Variants of a nanobody against a Prevotella bivia DUF4878 domain-containing protein

Target, the DUF4878 domain-containing protein: MLQQHKWQYLAAIALTALFMACGSKKGEEAKDGFFAAKAAKAYYEQLVKGKFDAFINGEVRSQRLPQTYKDQLAINLQKFTEARTKDHAKVDSITIVNATFSVKDSTARAYLMLHYADTTQEQIVVPMEKYHGKWLMR

Starting nanobody: EVQLVESGGGLVQPGRSLTLSCAASGFTIRDYIMGWYRQAPGKQRELVAAIFDNMTNYADSVKGRFTISRDNAKNSIYLQMNSLRPEDTALYYCAASDDETDDVEYWGQGTQVTVSS

The two are predicted to dock like this:
């Protein structure tokens, strides 16, 4: 099975490098990848800390949902996390591997590394979108 | 009081190296996107290098010559500038950015780098 992330990752890196060669506006856009990655890390840190409301509110889809529906999403996340905590090592820390940024769409992909207490690691991809000036999870 | 204090600028000949330092006080750099900007006379300020967590990025004009680094224990960032060229002549600023505003939140006063034969 072809790794879609590797394909898109290489293409996005090449595109980002091209834009950075073109001047100061390209430098500002490269910085947007940092903002998206920082936001993604912060949202997942909230999830790991059990702050489910904060995680839910960091999603683009939640911006259009009623509070009662968001409360149900948070309950579901709590149940999932409780089940997972019984069977999985705890996440000790989260680090940023990289990020890619698409100027055309005001979107990014944040690549995070979850570091587990049992010394294992898991890389995740967090699609991000800039929504009313704020980076949210898609 | 928040401060970013740059040091290490000077006059050097083309092909030489300099190391810039930026010491931060009043906040913890770990939580910020830290960066170096430069402004040459008559030009707009431009991002040179940025660092957050394990992620770095560089302007194409400096890739392979400049290296940004951070030391969270000293609350400082550095810019190693090798193979300096006359076009690197500029006032170099340390900067800290948070995601809440998309803008640089704190600026240093800058340190001058002049590359001339």
């Amino acid at each position: 099975m072809l790794q879609q992330h590797k394909w898109q990752y290489l293409a996005a890196i090449a595109l980002t490098a091209l834009f950075m060669a073109c001047g100061s506006k390209k430098g500002e856009e490269a910085k947007d990848g940092f903002f998206a990655a920082k936001a993604a890390k912060a949202y997942y840190e909230q999830l790991v800390k059990g702050k489910f409301d904060a995680f839910i509110n960091g999603e683009v889809r939640s911006q259009r949902l009623p509070q009662t529906y968001k409360d149900q999403l948070a309950i579901n996340l709590q149940k999932f996390t409780e089940a997972r905590t019984k069977d999985h090592a705890k996440v000790d820390s989260i680090t940023i591997v990289n990020a890619t940024f698409s100027v055309k769409d005001s979107t990014a992909r944040a690549y995070l590394m979850l570091h587990y207490a049992d010394t294992t690691q898991e890389q995740i991809v967090v699609p991000m979108e800039k929504y009313h000036g704020k980076w949210l999870m898609r | 009081e928040v401060q970013l204090v740059e040091s290490g600028g000077g006059l050097v000949q083309p092909g030489r190296s300099l190391t810039l330092s930026c010491a931060a006080s009043g906040f913890t750099i770990r939580d910020y996107i830290m960066g170096w900007y430069r402004q040459a006379p008559g030009k707009q300020r431009e991002l040179v290098a940025a660092i957050f967590d394990n992620m770095t990025n560089y302007a194409d004009s400096v890739k392979g010559r400049f290296t940004i680094s951070r030391d969270n224990a000293k609350n400082s960032i550095y810019l190693q500038m090798n193979s300096l060229r006359p076009e690197d002549t500029a006032l170099y600023y340390c900067a800290a950015s948070d995601d809440e505003t998309d803008d640089v939140e704190y600026w240093g006063q800058g340190t001058q780098v002049t590359v001339s034969s």

The site combines a helical stretch of the target, where F34 and F35 lie among K31, D32, K38 and K41, with strands carrying T95, I96, N98, A99, K130 and W135. Both chains are numbered sequentially, without an antibody scheme, and all mutations are in the binder. The complexes are modeled, so every outcome is a prediction rather than a measurement. Each mutant is made from and compared with the template, the best design so far.

M55A shortens a CDR2 methionine that rests against target F34, I96 and A99. The mutant scores far below the template. It yields no reliable binding pose, perhaps because alanine cannot fill the space between helix and strand.

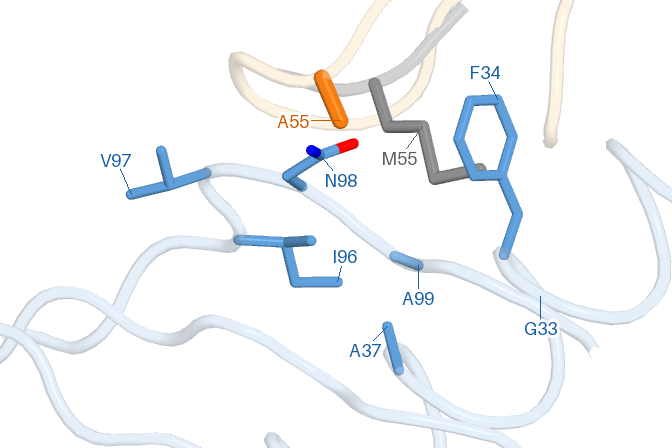
M55A near target F34, I96 and A99, with the old side chain gray, the new one orange and target residues blue. Throughout, dashed lines are the polar contacts of just the one model drawn; the description keeps to bonds found in a majority of the models.

N54W+D99Y alters a CDR2 residue that grazes target T95 and I96 and a CDR3 residue that grazes target F35 and K38. The pair is predicted to be highly damaging. The binder cannot be placed with confidence. Either aromatic side chain may be too bulky, but their effects are not separated.

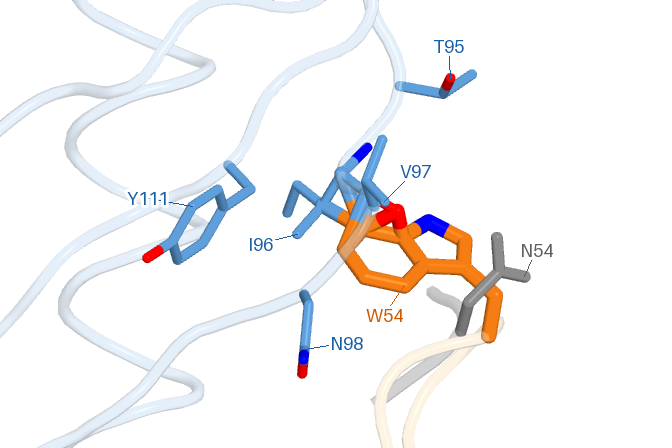
N54W beside target T95, I96 and N98.

D53S replaces a CDR2 aspartate that forms a salt bridge with target K41, lies against T95 and I96, and hydrogen-bonds to the I96 backbone. The calculation strongly disfavors it. No dependable complex emerges, plausibly because serine lacks the charge and reach for these interactions.

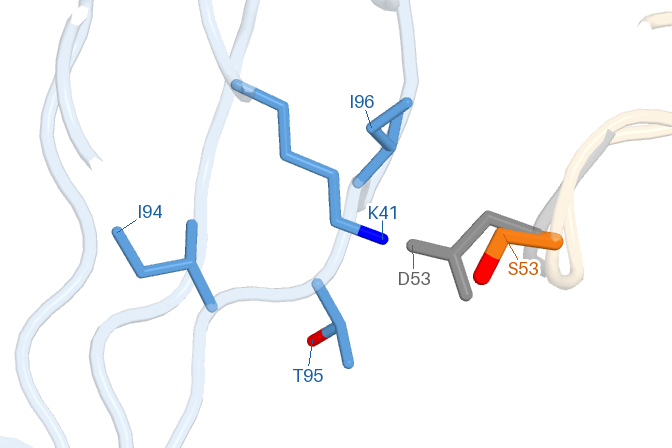
D53S laid onto the template pose, with target K41, T95 and I96.

N57S+Y58T changes two CDR2 neighbors: N57 leans on target F34, while Y58 has no consistent target contact. The mutant scores above the template and replaces it. S57 still meets target F34, and T58 gains no steady partner. The contacts do not explain the improvement, and neither mutation can be credited alone.

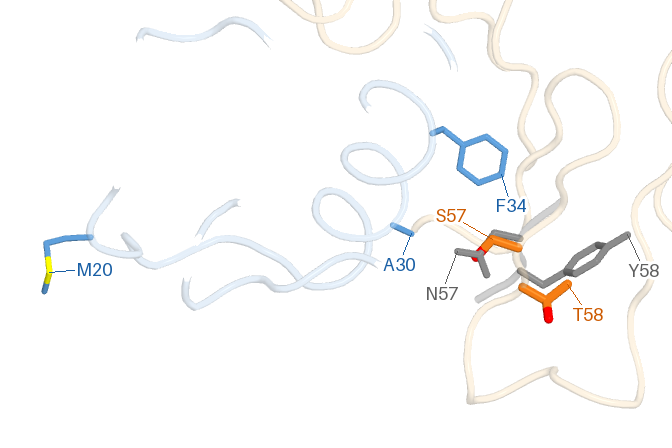
N57S+Y58T with target M20, A30 and F34.

I33Q+T56L exchanges a CDR1 isoleucine seated against target F34 and F35, along with a CDR2 threonine that only brushes F34. It is expected to hurt severely. The model finds no convincing pose. A polar amide probably suits the two phenyl rings poorly, although L56 may also contribute.

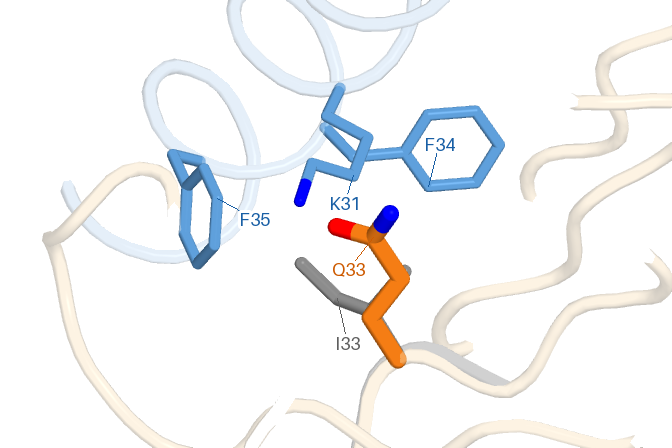
I33Q laid onto the template pose, with target K31, F34 and F35.

D53W puts an indole in place of the carboxylate that engages target K41 and the I96 backbone. This mutant falls far below the template. Its placement is uncertain, and lost charge and added bulk are both plausible causes.

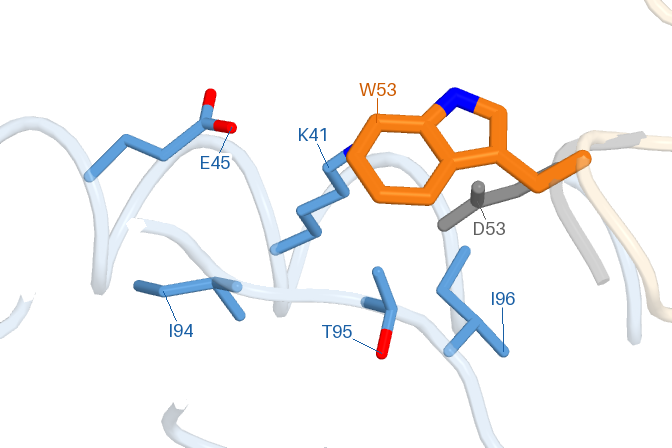
D53W laid onto the template pose, with target K41, E45 and I96.

A50W+S57M enlarges two small CDR2 residues that both touch target F34. The combination is heavily disfavored. No reliable pose remains, suggesting that one or both larger side chains crowd the space the phenyl ring needs.

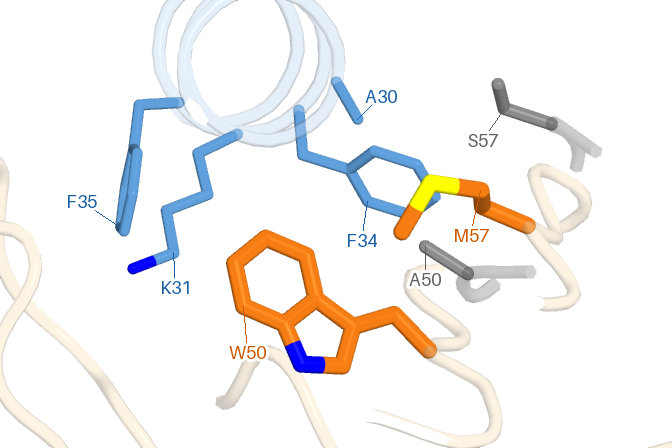
A50W+S57M with target A30, K31, F34 and F35.

S97L replaces a CDR3 serine that, in the template, makes only glancing contact with target K31 and F35. It is predicted to be advantageous and is carried forward. Leucine sits against both residues, probably burying more of the ring and the lysine's aliphatic stem. Nearby, the salt bridge to target K38 passes from binder D98, which also loses a backbone hydrogen bond, to binder D99, which now lies against target F35 and K38.

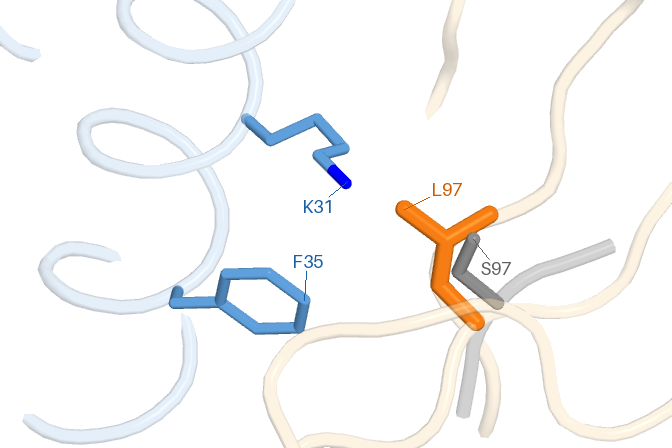
S97L with target K31 and F35.

D99S removes the carboxylate of this CDR3 residue, which touches target F35 and pairs with K38. It is predicted to be tolerated, scoring about level with the template, which keeps D99. Serine retains the F35 contact and hydrogen-bonds to K38, which may compensate for the salt bridge.

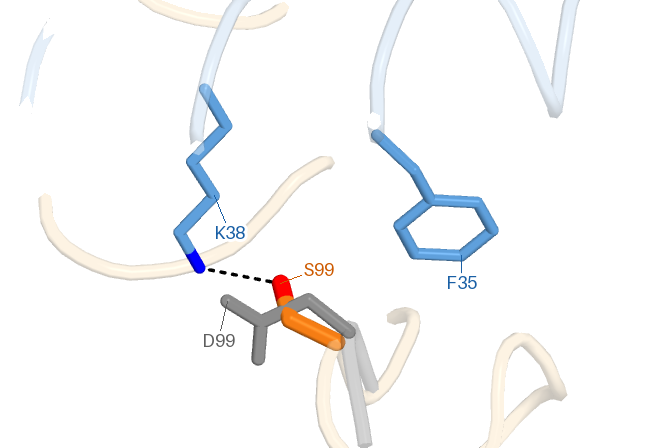
D99S with target F35 and K38.

D53H changes the aspartate that now nestles against target K41, T95 and I96 while hydrogen-bonding to the I96 backbone. The mutation is expected to hurt greatly. No trustworthy complex results; a larger, mostly neutral ring is probably a poor substitute for a carboxylate beside lysine.

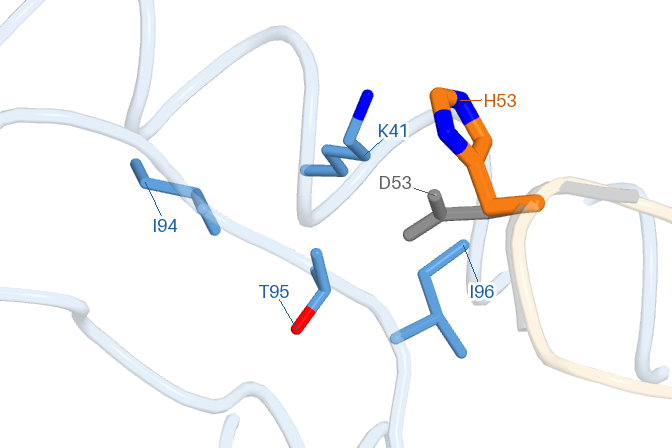
D53H laid onto the template pose, with target K41, T95 and I96.

D53N offers the same target residues a neutral amide of nearly the same shape as aspartate. It scores far below the template. Asparagine keeps only a faint contact with target I96, without the backbone hydrogen bond, and binder D99 loses contact with target F35. Since size hardly changes, the carboxylate itself appears to matter.

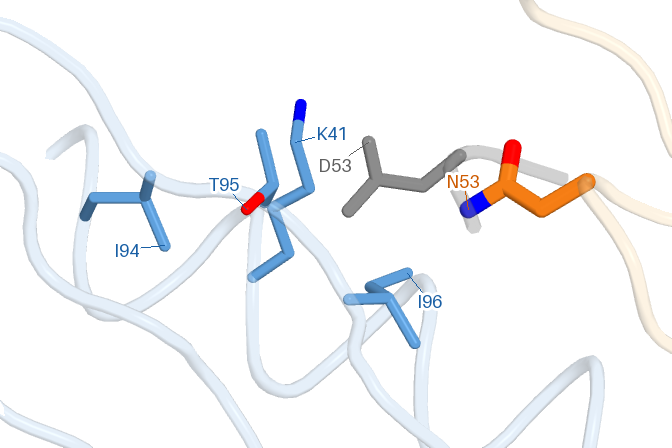
D53N with target K41, T95 and I96.

M55R substitutes arginine for the methionine lying among target F34, I96, N98 and A99. The calculation disfavors it by a wide margin. The binder has no well-defined pose. Together with M55A, this suggests that the position needs nonpolar bulk and that length alone is insufficient.

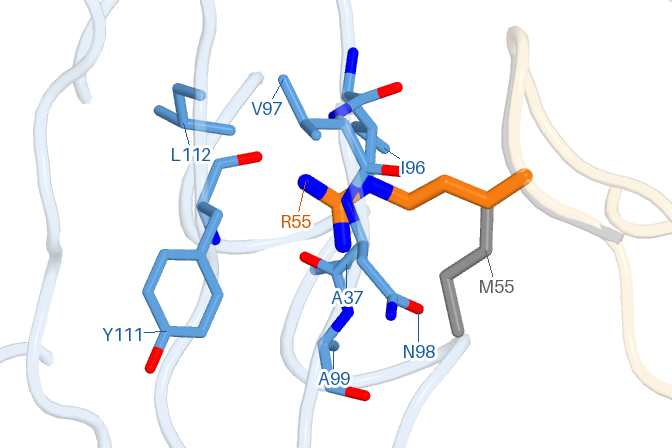
M55R laid onto the template pose, with target I96, N98 and A99.

T56V swaps a hydroxyl for a methyl on the CDR2 residue that skims target F34. The change is predicted to be neutral and is not retained. Valine is just as marginal a contact, so the hydroxyl probably contributes little.

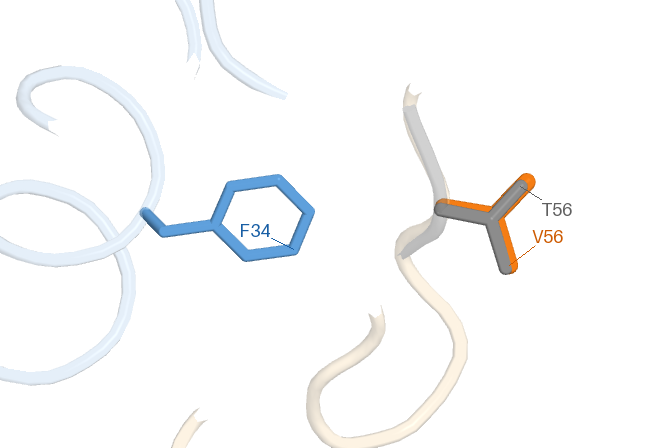
T56V beside target F34.

S57R+L97T alters the serine on target F34 and the leucine on target K31 and F35. The mutant scores below the template. R57 keeps the F34 contact and adds hydrogen bonds to target N98 and the A99 backbone, while T97 touches F35 and hydrogen-bonds to K31. Binder Y37 gains a hydrogen bond to target K31 and binder M55 reaches G33, but binder I33 and L47 lose their contacts with K38 and K31, respectively. The added polar bonds may not repay the lost nonpolar packing, though neither mutation is tested alone.

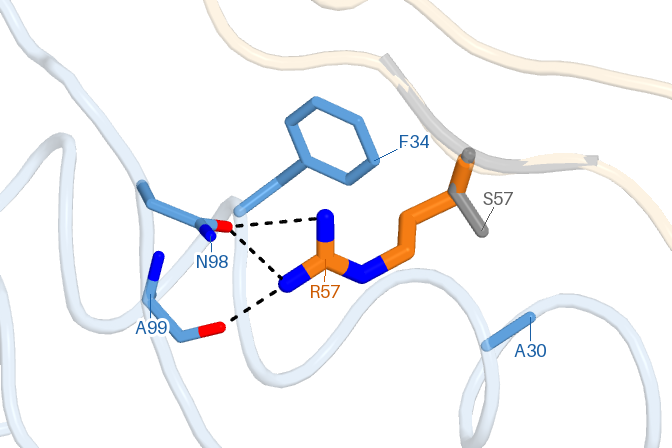
S57R with target F34, N98 and A99, the old binder laid onto the new pose.

D98T+D102A removes two CDR3 carboxylates. D98 scarcely reaches target F35, whereas D102 rests on that ring and forms a salt bridge with target K130, close to the like charge of target D32. The pair is predicted to be very damaging. The pose shifts: T98 remains peripheral, A102 meets target K31 and F35, and binder D99 no longer lies against F35 and K38. Loss of the K130 salt bridge is a likely factor, but T98 may share responsibility.

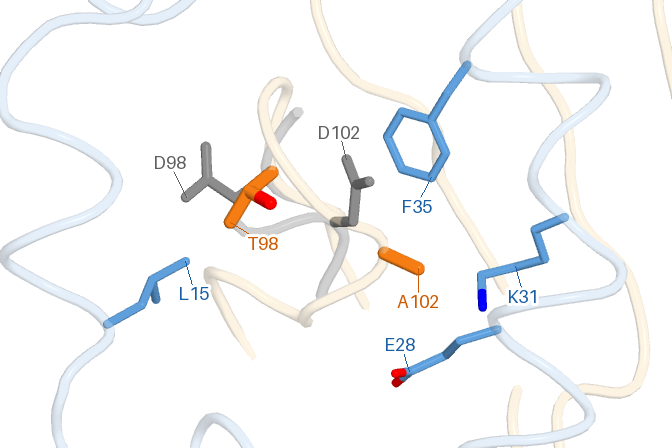
D98T+D102A with target E28, K31 and F35, the old binder laid onto the new pose.

D102E adds one methylene to the aspartate that contacts target F35 and K130. It is expected to help, and the mutant becomes the template. Glutamate keeps both interactions and gains a hydrogen bond to target W135 and a backbone hydrogen bond to target K31. It remains near target D32, and binder D99 loses its F35 contact. The longer side chain probably reaches an extra partner without giving up the salt bridge.

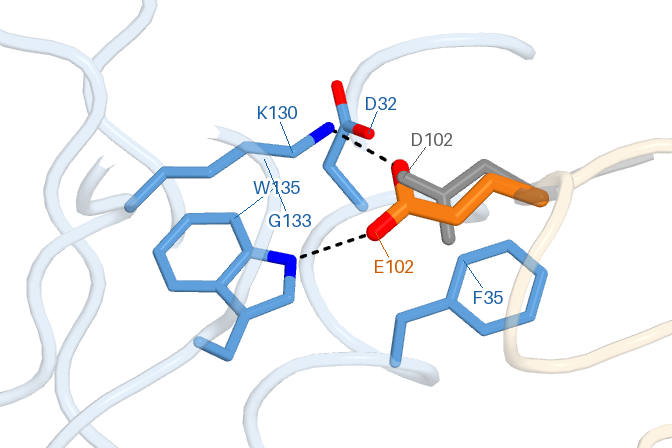
D102E with target D32, F35, K130 and W135.

The best design overall is N57S+Y58T+S97L+D102E, which scores far above the start and has a confidently predicted interface.

Its sequence: EVQLVESGGGLVQPGRSLTLSCAASGFTIRDYIMGWYRQAPGKQRELVAAIFDNMTSTADSVKGRFTISRDNAKNSIYLQMNSLRPEDTALYYCAALDDETEDVEYWGQGTQVTVSS

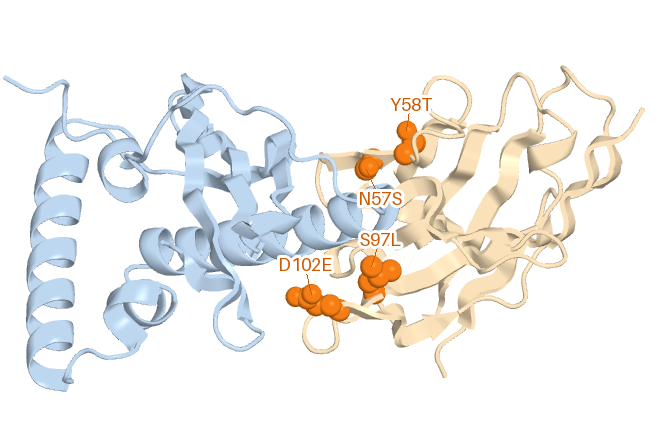
The final complex, with the target pale blue, the binder pale orange and side chains that differ from the start as orange spheres.

The predictions favor a binder that surrounds target F34 and F35 with closely fitting, largely nonpolar side chains. Binder I33 touches both rings, A50, F52 and M55 cover F34, and L97 covers F35 and K31. Methionine is preferred to alanine or arginine at binder position 55, and leucine to serine at 97. Small residues appear to suit 50 and 57, although that evidence comes only from double mutants.

Around this core, the calculation favors acidic residues facing the target's lysines: aspartate at binder position 53 for K41, where even asparagine is strongly disfavored, and glutamate at 102 for K130 and W135. In the final model, binder D99 pairs with target K38 and framework D60, which is untested, with K26. Binder position 99 also tolerates serine, and 56 tolerates valine. The predictions argue against replacing binder D53 or shortening or charging M55 and, less directly, against crowding target F34, removing the acid at binder position 102, or making 33 and 97 polar.